# Tuning an antibody against MqsR, swap by swap

The target is MqsR, an mRNA interferase toxin from Escherichia coli: MEKRTPHTRLSQVKKLVNAGQVRTTRSALLNADELGLDFDGMCNVIIGLSESDFYKSMTTYSDHTIWQDVYRPRLVTGQVYLKITVIHDVLIVSFKEK

The starting binder is an antibody Fv: VH: QVQLQESGPGLVKPSETLSLTCTVSGFSRSSLVIHWVRQAPGKGLEWLGVIKKSGNTNYNTPFTSRLTISVDTSKNQFSLKLSSVTAADTAVYYCARTLGSPLDHWGQGTLVTVSS VL: EIVLTQSPDFQSVTPKEKVTITCRASQSVFLGLHWYQQKPDQSPKLLIKHTSELLSGIPSRFSGSGSGTDFTLTINSLEAEDAATYYCQQEFAVTMTFGQGTKLEIK

The site runs from an acidic stretch (D33, E34, D38, D40) along a helix bearing N44 and G48, and takes in the R74–T77 loop and E97 on a strand. Antibody residues carry H: or L: for the heavy or light chain, target residues have no prefix, and numbering is sequential along each chain.

All structures and outcomes come from comparing computed predictions, not from measurements. Each design is built on the best so far, called the reference, and judged against it.

## CDR-H1 and the light-chain loops

Design 1 makes the swap H:S31N in CDR-H1, where serine rests against E34 and hydrogen-bonds to D33 through its backbone. Predicted binding is weaker. Asparagine bonds to both D33's backbone and side chain, and H:S30 gains a bond to E34, so the contacts do not explain the loss.

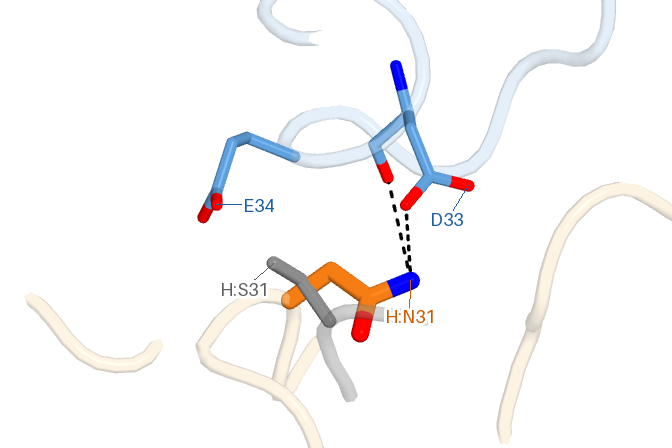
H:S31N beside D33 and E34, with the old side chain gray, the new one orange and target residues blue. The close-ups each come from a single predicted structure, whose polar contacts are dashed; some don't hold up in repeat predictions, and the text doesn't count them.

Design 2 combines H:S30F + L:H50N + L:A93F. The serine grazes D33, the histidine lies against D40 and hydrogen-bonds to N44, and the alanine skims R74–V76. It ranks lower. H:F30 meets D33, L:F93 forms a backbone bond with V76, and L:N50 keeps the N44 bond but loses the ring's packing. That loss may matter, though no swap is isolated.

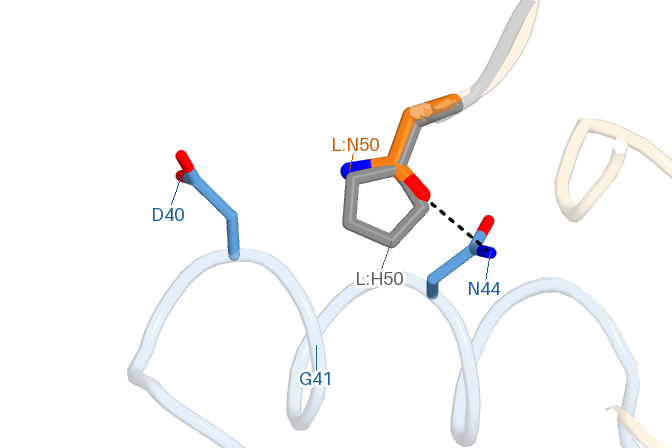
L:H50N with D40, G41 and N44.

Design 3 tries H:S31N + L:F30S + L:A93F, replacing the serine at D33 and E34, a ring resting on G48, and the alanine near V76. It is probably inferior by the score. H:N31 touches E34, while both new light-chain residues hardly reach the target. Uncovering G48 may cost some nonpolar contact.

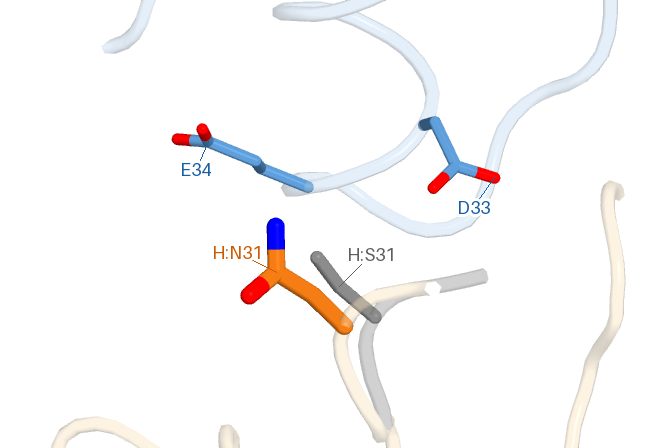
H:S31N next to D33 and E34.

Design 4 is H:S31N + L:K49Y + L:E53Y. Besides the same serine, it replaces a framework lysine salt-bridged to D38 and a glutamate near the similarly charged D40. The modelled interaction gets far weaker, and the antibody cannot be placed reliably. Losing the salt bridge is one plausible cause. The starting design remains the reference.

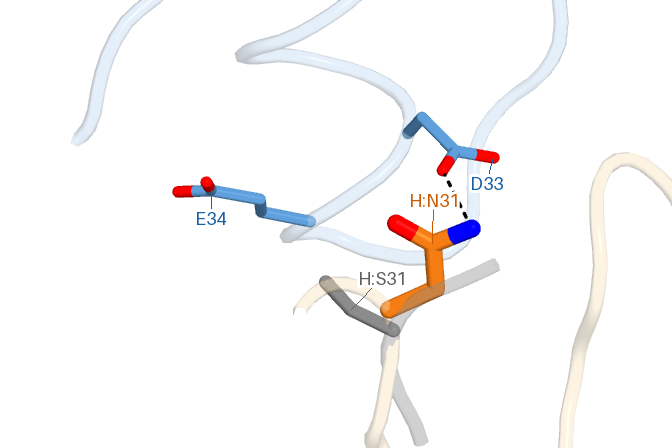
H:S31N shown with D33 and E34.

## Around V76 and D33

Design 5 introduces L:A93K in CDR-L3, where alanine only brushes R74, L75 and V76. It is predicted to bind better and becomes the reference. The lysine's backbone hydrogen-bonds with that of V76. Phenylalanine makes this bond in design 2 as well, so lysine may offer something more, perhaps a positive charge that suits a largely acidic site.

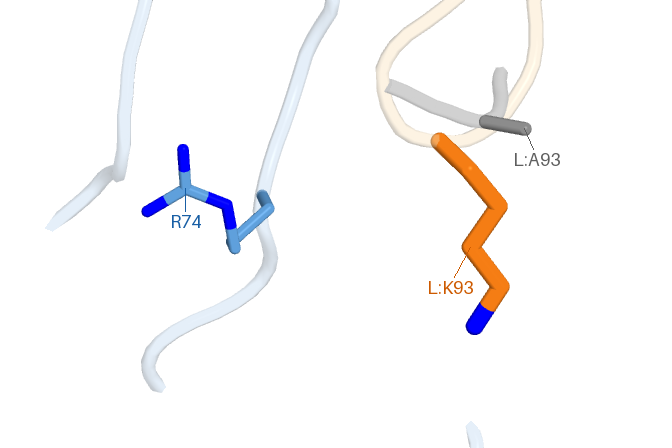
L:A93K beside R74.

Design 6 changes that V76-bonded lysine with L:K93L. It ranks far lower. There is no trustworthy structure to explain why, though a branched, oily side chain may be a poor substitute for a flexible, charged one.

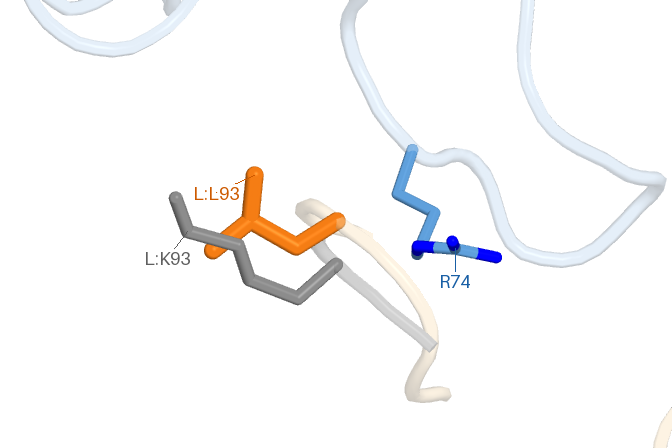
L:K93L beside R74.

Design 7, H:S30K + H:N58I + L:H50S, replaces residues that in this reference hydrogen-bond to D33, the V76 backbone and N44, respectively. Predicted binding is much weaker, and the arrangement of the complex is uncertain. Isoleucine's side chain cannot supply asparagine's hydrogen bond, but any of the swaps could be responsible.

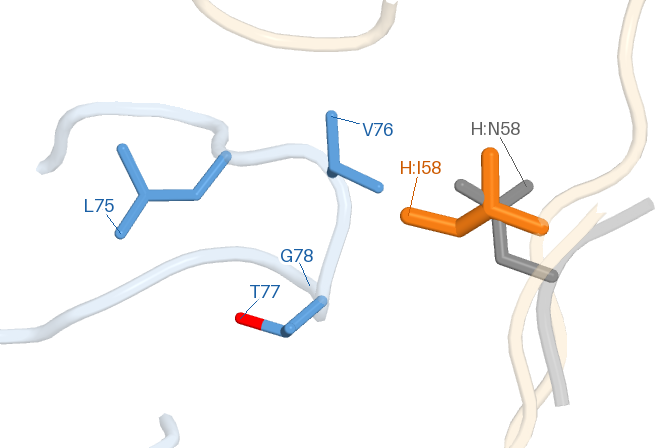
H:N58I with L75, V76, T77 and G78.

Design 8 makes H:S31K alone, where serine now sits against D33 and bonds to it through backbone and side chain. The result is far inferior by the score, with no dependable pose. Lysine looks like a natural partner for these acids, but it may disturb a close fit around D33 in this background.

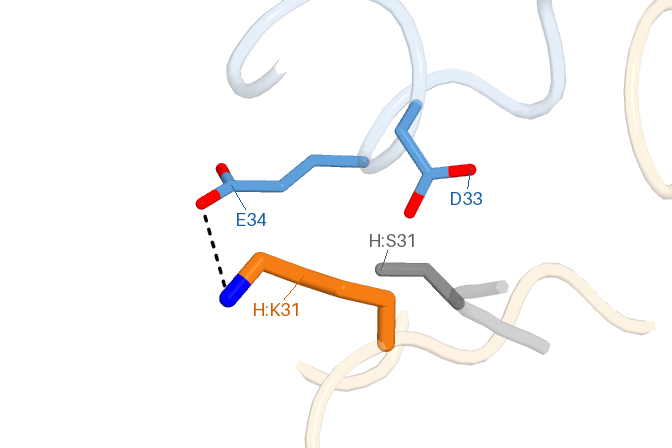
H:S31K near D33 and E34.

Design 9 brings together H:V50R + H:N58F + L:K93D. The valine lightly touches V76 and T77, and the other two bond to V76's backbone. It is predicted to bind much worse, and its placement is unreliable. Bulkier side chains may crowd the loop, or the reversed charge may hurt.

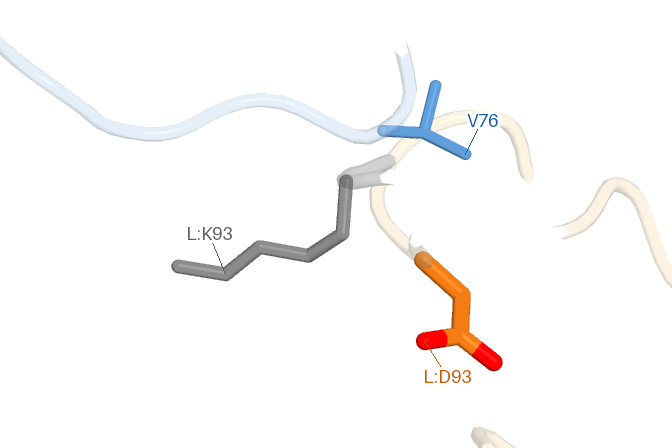
L:K93D near V76, with the old binder laid onto the new pose.

Design 10 tests L:K93E, again replacing the lysine that pairs with V76. The modelled interaction gets weaker. Glutamate keeps the backbone bond and leans on R74, while H:V33 loses contact with G36. Since the bond survives, lysine's advantage probably involves its side chain, even with the positive R74 nearby.

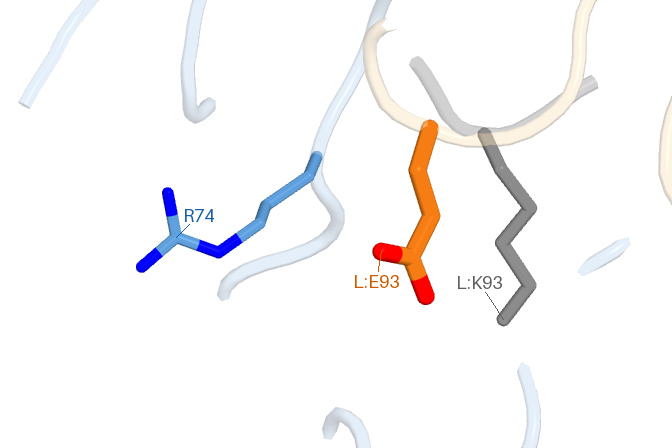
L:K93E beside R74.

## The N44 helix and the acidic residues

Design 11 adds L:L31R to the reference, still design 5. This CDR-L1 leucine lies against N44 and V45. The design ranks higher and takes over as the reference.

L:R31 and L:V29 now hydrogen-bond to N44 through their backbones. Across the interface, H:R29 gains a salt bridge to D33 and H:N56 a bond to E97, while H:S30 and the H:S31 backbone release D33, and H:V33 leaves G36. The new arginine forms no salt bridge itself, so the benefit may come from a shift in how the antibody sits.

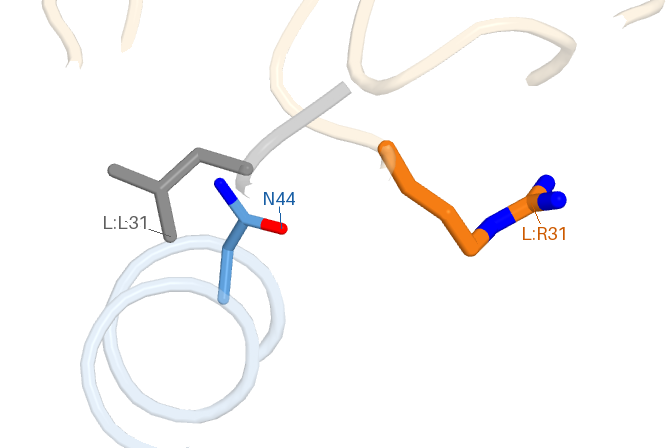
L:L31R at N44, with the old binder superimposed on the new pose.

Design 12 applies H:S31K + H:K52R + H:T98Q. The serine bonds to D33 and touches E34. The CDR-H2 lysine lies along L35 and T77, bonds to T77's backbone and pairs with E97, while the CDR-H3 threonine scarcely reaches G36. Predicted binding is stronger, and all three swaps carry forward.

H:K31 forms a salt bridge with E34, H:R52 keeps lysine's contacts and adds packing against E97, and H:Q98 settles onto G36. Nearby, H:G100 bonds to G36 and H:S101 to D38. Longer side chains plausibly close gaps, but none can take the credit alone. Given design 8, H:S31K seems to be tolerated only with help from L:L31R or its companion swaps.

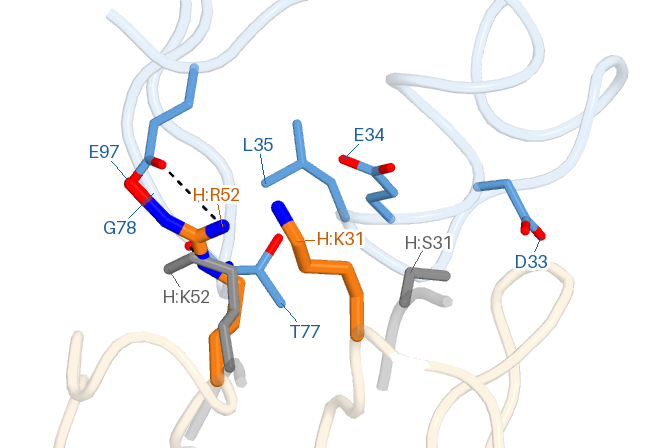
H:K52R + H:S31K among D33, E34, L35, T77, G78 and E97.

## The light chain at I47 and R74

Design 13 is L:F30Y + L:G32N + L:V94T. Phenylalanine covers N44 and I47, glycine grazes N44, and valine rests on R74. It ranks about level, so the reference stays. Tyrosine covers I47 and G48, asparagine still hardly meets N44, and threonine keeps the R74 contact. Gains at D33 may offset losses at D38 and E97.

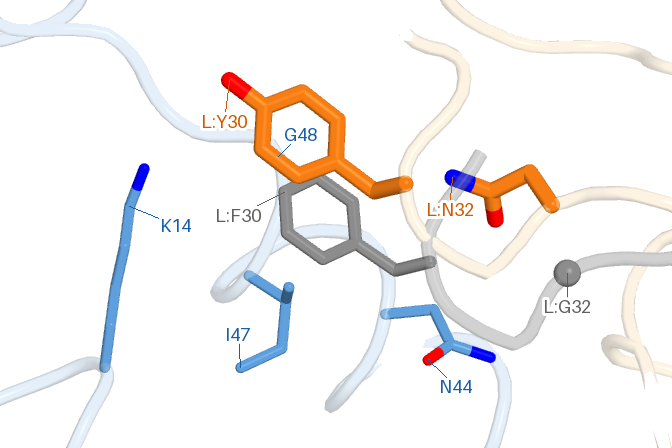
L:F30Y + L:G32N with K14, N44, I47 and G48.

Design 14 isolates L:V94T at the R74 contact. Predicted binding is essentially unchanged, and the swap is not kept. Threonine touches R74 too, suggesting that shape matters more than polarity here. Elsewhere H:K31 gains a salt bridge to D33, while H:R52 loses its T77 bond and E97 packing.

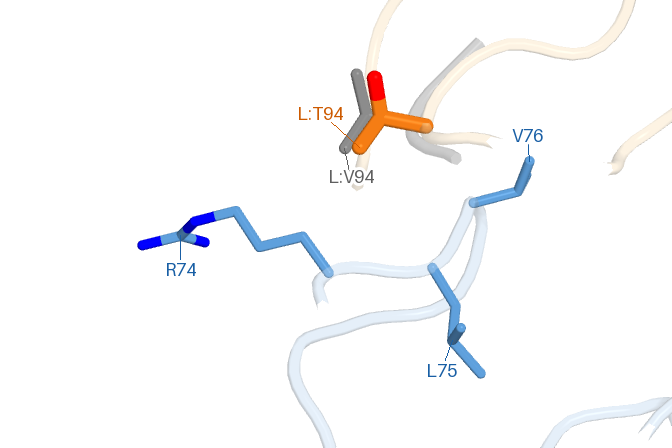
L:V94T with R74, L75 and V76.

## The whole interface

The best overall is design 12, which ranks far above the start. It carries H:S31K + H:K52R + H:T98Q + L:L31R + L:A93K, and its interface is predicted with confidence.

Its sequences are: VH: QVQLQESGPGLVKPSETLSLTCTVSGFSRSKLVIHWVRQAPGKGLEWLGVIRKSGNTNYNTPFTSRLTISVDTSKNQFSLKLSSVTAADTAVYYCARQLGSPLDHWGQGTLVTVSS VL: EIVLTQSPDFQSVTPKEKVTITCRASQSVFRGLHWYQQKPDQSPKLLIKHTSELLSGIPSRFSGSGSGTDFTLTINSLEAEDAATYYCQQEFKVTMTFGQGTKLEIK

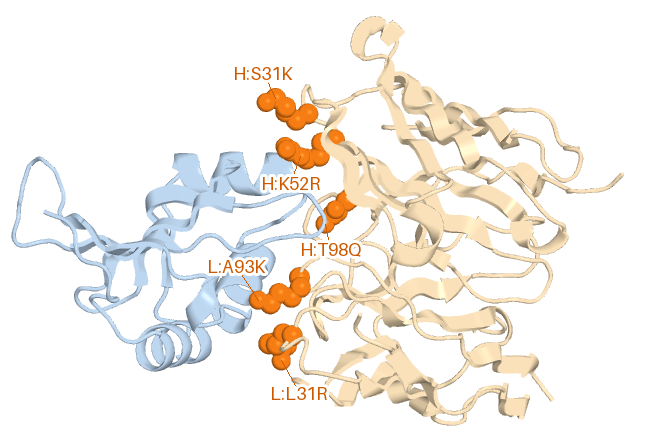
The final complex, with the target pale blue, the binder pale orange and side chains that differ from the start as orange spheres.

The predictions favor positive side chains facing MqsR's acids: H:R29 at D33, H:K31 at E34, L:K49 at D38 and H:R52 at E97. They also prefer arginine to leucine at L:31, and lysine to alanine, leucine or glutamate at L:93.

Around V76, the favored design pairs nonpolar packing from H:W47 and H:V50 with hydrogen bonds from H:N58 and the L:K93 backbone. Aromatic rings at L:30 and L:92 cover the N44 helix, and CDR-H3 meets G36 and D38 with small or polar residues. Either valine or threonine serves at L:94.

The predictions argue against asparagine at H:31 and, less certainly, against replacing H:N58, L:K49 or L:H50, which change only in combinations. Above all, avoid assuming that a nearby acid justifies a positive charge: H:S31K ranks far lower in one background and belongs to the best design in another.